The target, a NUDIX hydrolase from Alphaproteobacteria: MLNFSRIRQSGILPFRVQDGELWVLLVTSLETQRWIVPKGRLEPGLTARESAEYEAFEEAGVAGRLETASIGSYRYKKRPEKGGAWCLVRVFPMGVEREFDEYPHAGLRTRKWMPIAEAAKTVDDAELGELILKFGESRGESI

The starting binder, a nanobody: QVQLQESGGGLVQPGGSLRLSCAASGTIADLYLLGWYRQAPGKERELVASIFDDGRTRYAESVEGRFTISRDNVKNTLYLQMNSLKPEDTAMYYCRDWQSGSWGQGTQVTVSS

The site spans a helical face of the target, carrying Glu50, Glu53, Tyr54 and Phe57, and a neighbouring stretch from Arg98 to Glu102. The nanobody meets its acidic, basic and aromatic side chains with all three CDR loops. Numbering is sequential along each chain, not an antibody scheme, and mutations are always in the binder. All structures and outcomes here come from computation, and none has been measured.

The first variant is A29D+Y32F+R58K+R96I. Binder Tyr32 lies against target Phe57, Ala63, Arg98 and Phe100, binder Arg58 forms salt bridges with target Glu50 and Glu53, and the binder's Ala29 and Arg96 only graze the surface. Predicted affinity falls sharply. No reliable complex emerges, so no single mutation can be blamed.

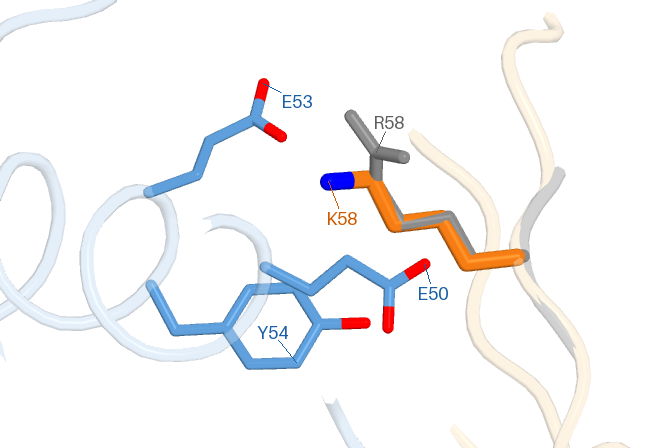
R58K overlaid on the earlier pose near target Glu50, Glu53 and Tyr54, with the old side chain gray, the new one orange and target residues blue. In every panel, a dashed line is a polar contact in that particular model; only those that persist from model to model count as bonds in the text.

S50N+Q99N alters binder Ser50, which hydrogen-bonds to target Tyr54, and binder Gln99, which touches target Phe57 and Glu102 and bonds to the latter's backbone. The pair is expected to enhance affinity greatly and becomes the parent sequence. Binder Asn50 keeps its bond and also rests against target Tyr54, while Asn99 adds a backbone-to-backbone hydrogen bond with target Tyr103. The shorter side chain at 99 may draw the main chains together, though either mutation could drive the gain. Binder Leu33 and Phe52 also gain aromatic contacts, and Leu47 loses touch with the target.

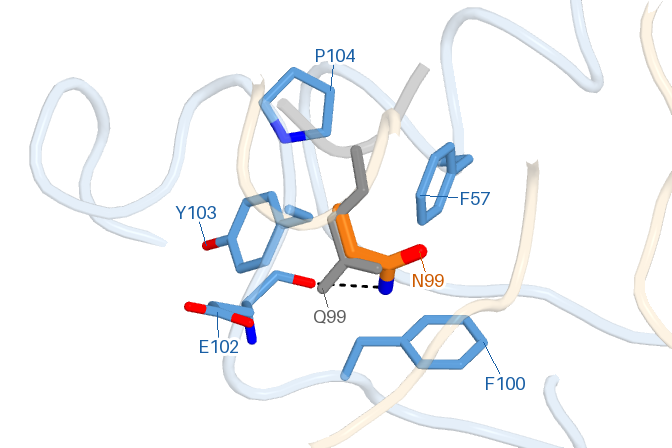
Q99N beside target Phe57, Glu102 and Tyr103.

D53N+R56T removes the binder's salt bridges from Asp53 to target Arg98 and from Arg56 to target Glu53. It is predicted to be very damaging. The binding mode becomes uncertain, plausibly because neutral side chains cannot replace that charge pairing.

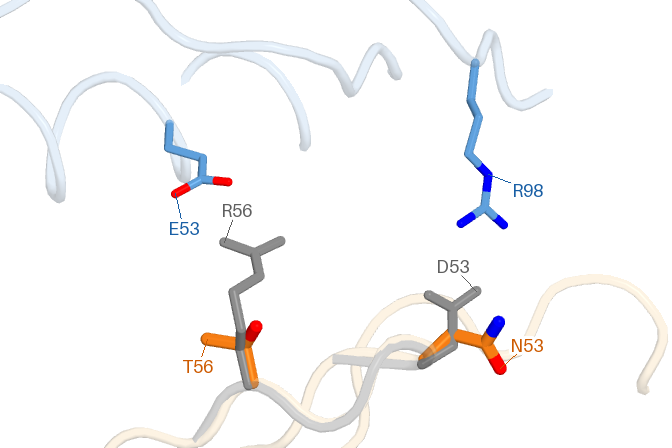
D53N+R56T overlaid on the earlier pose, with target Glu53 and Arg98.

In Y32M+N99I, the binder gives up the Tyr32 ring beside target Phe57 and Phe100, and Asn99 beside target Glu102 and Tyr103. Predicted affinity drops steeply, without a dependable structure. Methionine lacks a flat face, and branched isoleucine may crowd the backbone pairing.

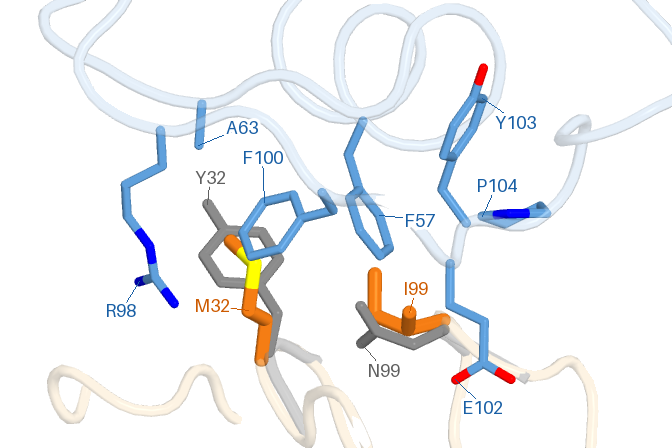
Y32M+N99I overlaid on the earlier pose, with target Phe57, Phe100 and Tyr103.

R56S+S100P changes binder Arg56, the partner of target Glu53, and binder Ser100, which brushes target Glu102. This is expected to reduce affinity severely, and the placement is unresolved. Serine forfeits the salt bridge, while proline could distort CDR3.

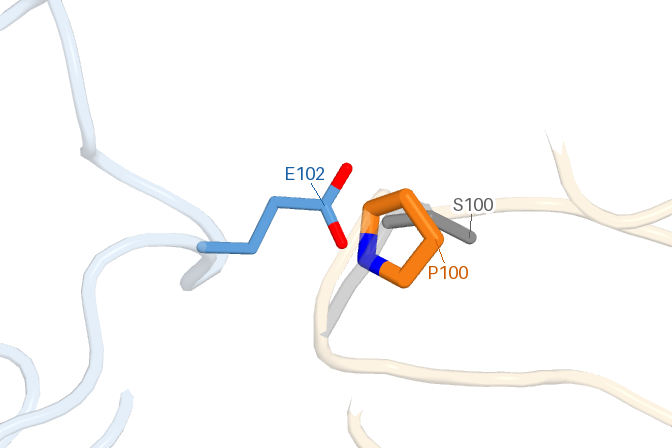
S100P overlaid on the earlier pose, near target Glu102.

Next comes A29F+F52Y+R58L+S100L. Binder Phe52 and Arg58 now rest on target Tyr54 and Leu46 respectively, and the binder's Ala29 and Ser100 skim target Glu102. The combination is predicted to be highly damaging and yields no trustworthy complex. Greasy bulk beside a glutamate is one possible cause.

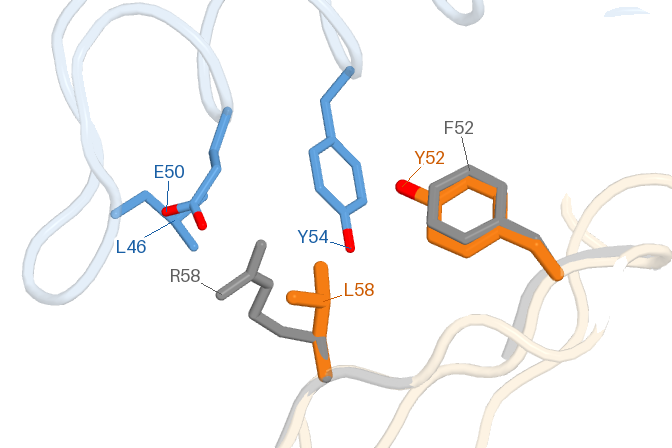
R58L+F52Y overlaid on the earlier pose, with target Leu46, Glu50 and Tyr54.

D30M+R58E+W98Y+N99Y replaces binder Asp30, against target Phe100; Arg58, against target Leu46; Trp98, against target Tyr54, Phe57 and Glu58; and the backbone-pairing Asn99. Predicted affinity falls a long way, and the model finds no convincing arrangement. Glutamate at binder position 58 may be repelled by nearby target acids, and tyrosine may be too large at 99.

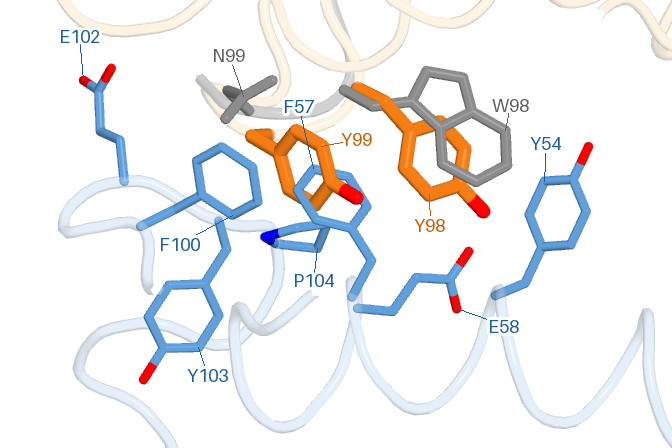
W98Y+N99Y overlaid on the earlier pose, with target Tyr54, Phe57 and Glu102.

F52N+D53N+R58L+N99G alters the binder side chains that meet target Tyr54, Arg98, Leu46 and Glu102, in that order. A large loss of affinity is expected. With no firm structure, the cause is open, but a ring and a salt bridge both go, and glycine may loosen CDR3.

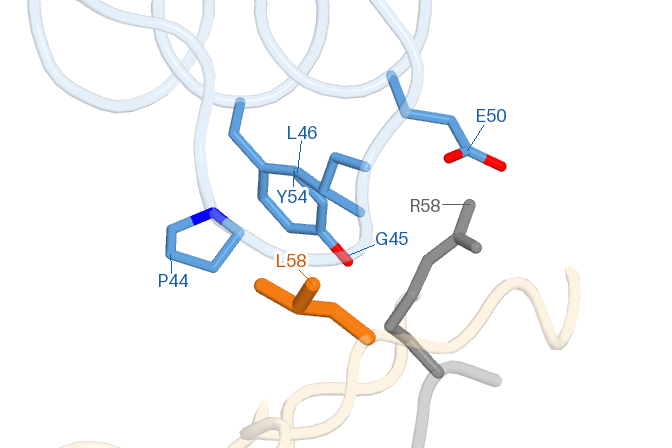
R58L near target Leu46, Glu50 and Tyr54.

D30R+L33S+N50D+S100A involves binder Leu33 and Asn50, both against target Tyr54, along with binder Asp30 by target Phe100 and the peripheral Ser100. It is predicted to be strongly damaging, leaving the docking uncertain. Shrinking the leucine and placing a charge against the target's tyrosine could each spoil the fit.

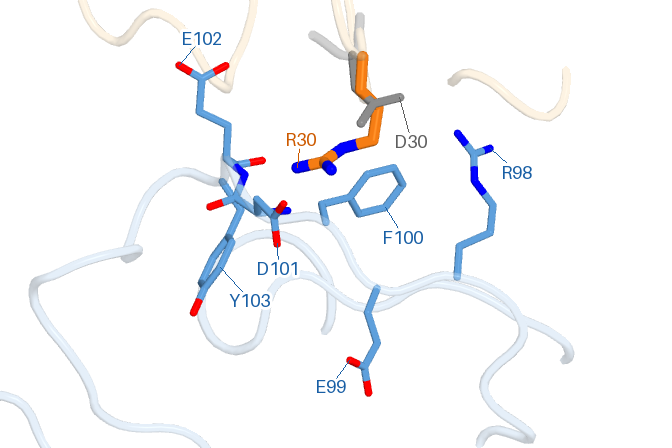
D30R overlaid on the earlier pose, near target Arg98, Phe100 and Glu102.

With R56L+N99D, the changes fall on binder Arg56, paired with target Glu53, and binder Asn99, bonded to the backbone of target Glu102. Predicted affinity declines sharply and no clear binding mode remains. Both mutations make the binder more negative beside target glutamates, a likely penalty.

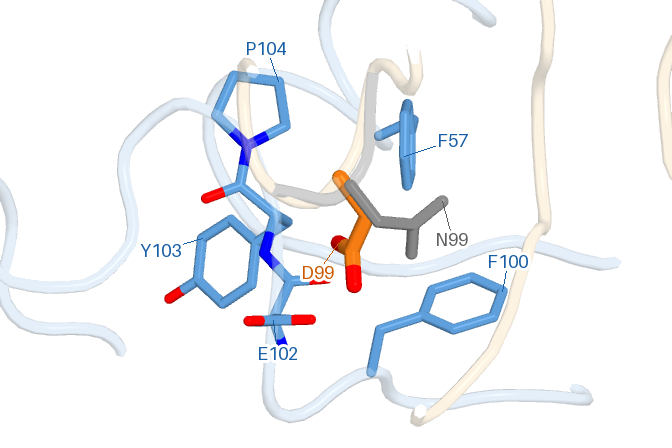
N99D overlaid on the earlier pose, near target Phe57, Glu102 and Tyr103.

D30Y+R58K exchanges binder Asp30, next to target Phe100, and binder Arg58, next to target Leu46. It is expected to reduce affinity greatly, with no dependable complex. Lysine preserves the charge, so the bulky tyrosine is a suspect, but neither change is tested alone.

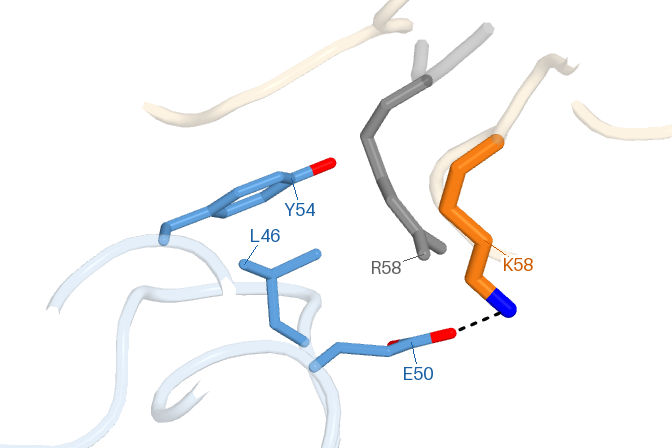
R58K beside target Leu46, Glu50 and Tyr54.

F52L+R58N swaps the binder residues lying on target Tyr54 and Leu46. Predicted affinity again falls heavily, and the binder is not placed reliably. Leucine offers less flat surface than phenylalanine, and asparagine has neither arginine's reach nor its charge.

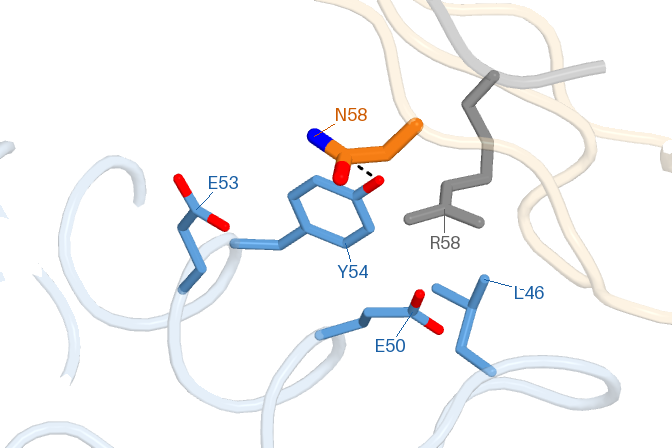
R58N among target Leu46, Glu50, Glu53 and Tyr54.

L33I+R56K makes conservative changes to binder Leu33, which touches target Tyr54 and Phe57, and binder Arg56, which pairs with target Glu53. It is predicted to be very damaging. Yet the binder's Ile33 meets the same rings and Lys56 keeps the salt bridge, so the contacts do not explain the loss.

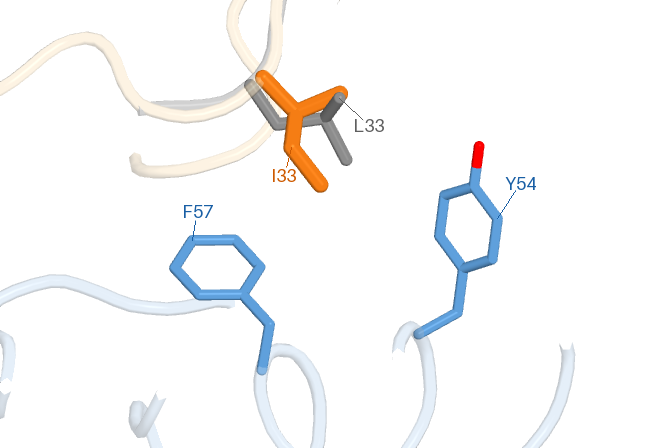
L33I against target Tyr54 and Phe57.

N99S+S100D modifies binder Asn99, set against target Phe57, Glu102 and Tyr103, and binder Ser100, at the edge of target Glu102. Affinity is expected to fall substantially, and the geometry is unresolved. Serine may fill the space poorly, and aspartate could repel the glutamate.

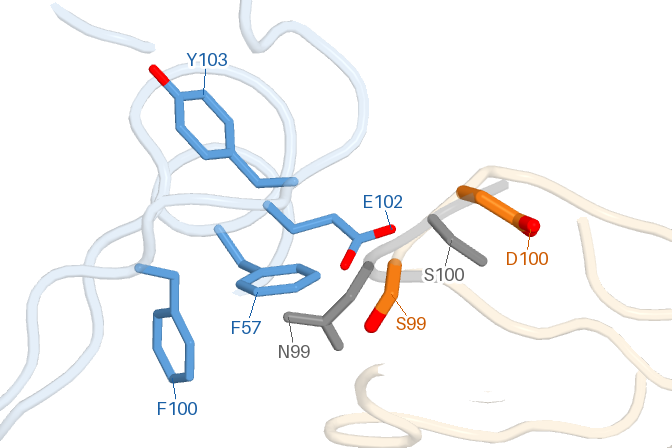
N99S+S100D near target Phe57, Glu102 and Tyr103.

D30S+W98E changes binder Asp30, on target Phe100, and binder Trp98, on target Tyr54, Phe57 and Glu58. It is predicted to be advantageous and becomes the parent sequence. Binder Ser30 keeps its contact, Glu98 retains only target Phe57, and binder Arg58 gains a salt bridge to target Glu43 and contact with target Tyr54. The tryptophan thus appears dispensable. Its removal may let the binder settle differently, or serine may simply suit its neighbourhood better than an acid.

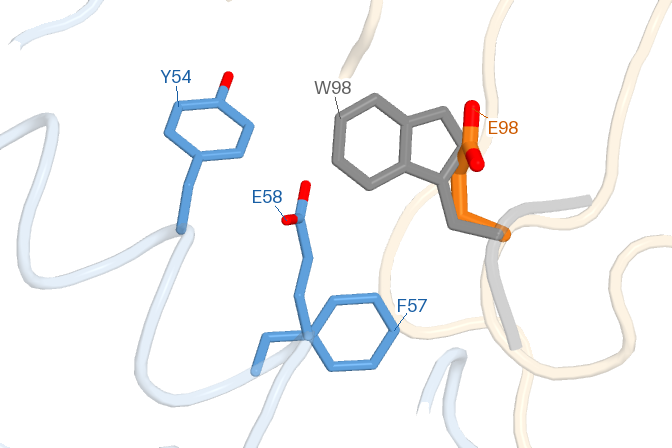
W98E beside target Tyr54, Phe57 and Glu58.

F52V+R58F replaces binder Phe52, on target Tyr54, and binder Arg58, which now reaches target Glu43, Leu46 and Tyr54. Predicted affinity drops markedly, with no credible complex. Valine is probably too short, and phenylalanine cannot form the salt bridge.

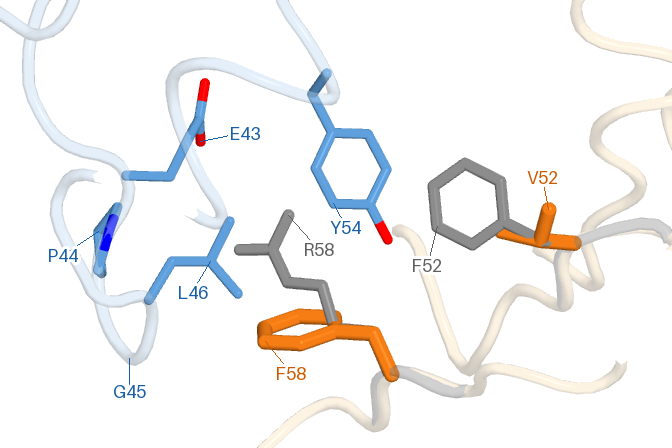
R58F+F52V overlaid on the earlier pose, with target Glu43, Leu46 and Tyr54.

D54S+T57A+R58K+G101S changes that same binder Arg58, together with the binder's Asp54, Thr57 and Gly101, which make no steady target contact. It is expected to enhance affinity and is carried forward. Binder Lys58 keeps arginine's partners, Ala57 grazes target Tyr54, and Phe52 regains contact with target Glu53. Shedding an acid near an acidic surface may help, but no mutation can be credited alone. R58K also appeared in variants with large predicted losses, so its companions or the changed parent probably matter.

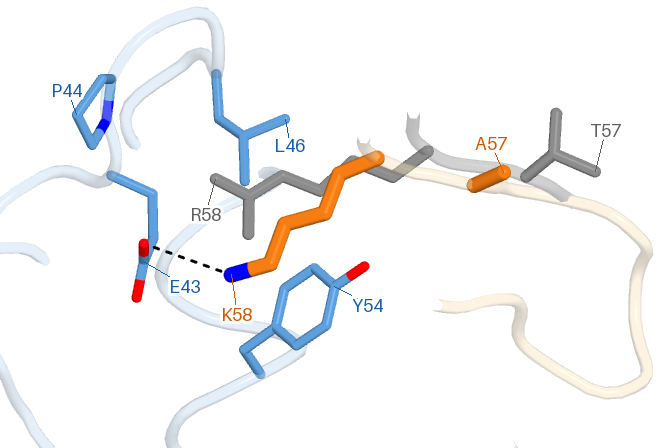
R58K+T57A near target Glu43, Leu46 and Tyr54.

This last variant is the best overall, with a confidently modelled interface and much higher predicted affinity than the start. It carries D30S+S50N+D54S+T57A+R58K+W98E+Q99N+G101S, and its sequence is: QVQLQESGGGLVQPGGSLRLSCAASGTIASLYLLGWYRQAPGKERELVANIFDSGRAKYAESVEGRFTISRDNVKNTLYLQMNSLKPEDTAMYYCRDENSSSWGQGTQVTVSS

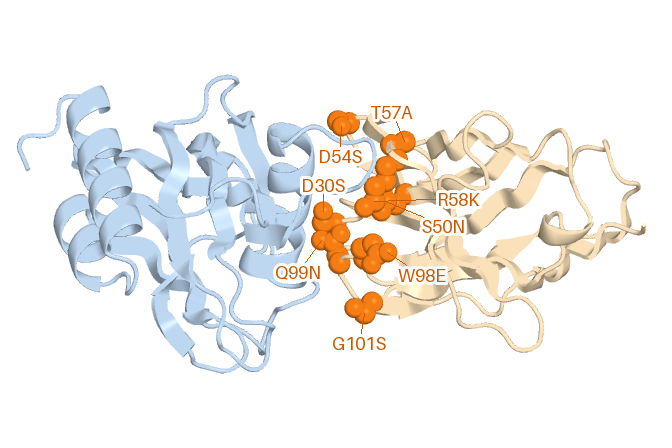
The final complex, with the target pale blue, the binder pale orange and side chains that differ from the start as orange spheres.

The predictions favor a binder that covers the target's aromatic residues and matches the charges around them. On the binder, Tyr32 spans target Phe57, Ala63, Arg98 and Phe100, while Leu33, Asn50 and Phe52 gather around target Tyr54. Binder position 53 is best left acidic for target Arg98, position 56 as arginine for target Glu53, and position 58 long and positive for target Glu43. Asparagine at binder position 99 suits the backbone pairing with target Tyr103, and a small serine at 30 fits beside target Phe100.

The predictions disfavor neutralizing those salt bridges, shrinking the binder's rings at 32 and 52, and replacing its Asn99 or adding bulk at 30. Even the look-alike pair L33I+R56K is predicted to be costly. Since every variant combines mutations, these preferences are inferences rather than single-residue effects.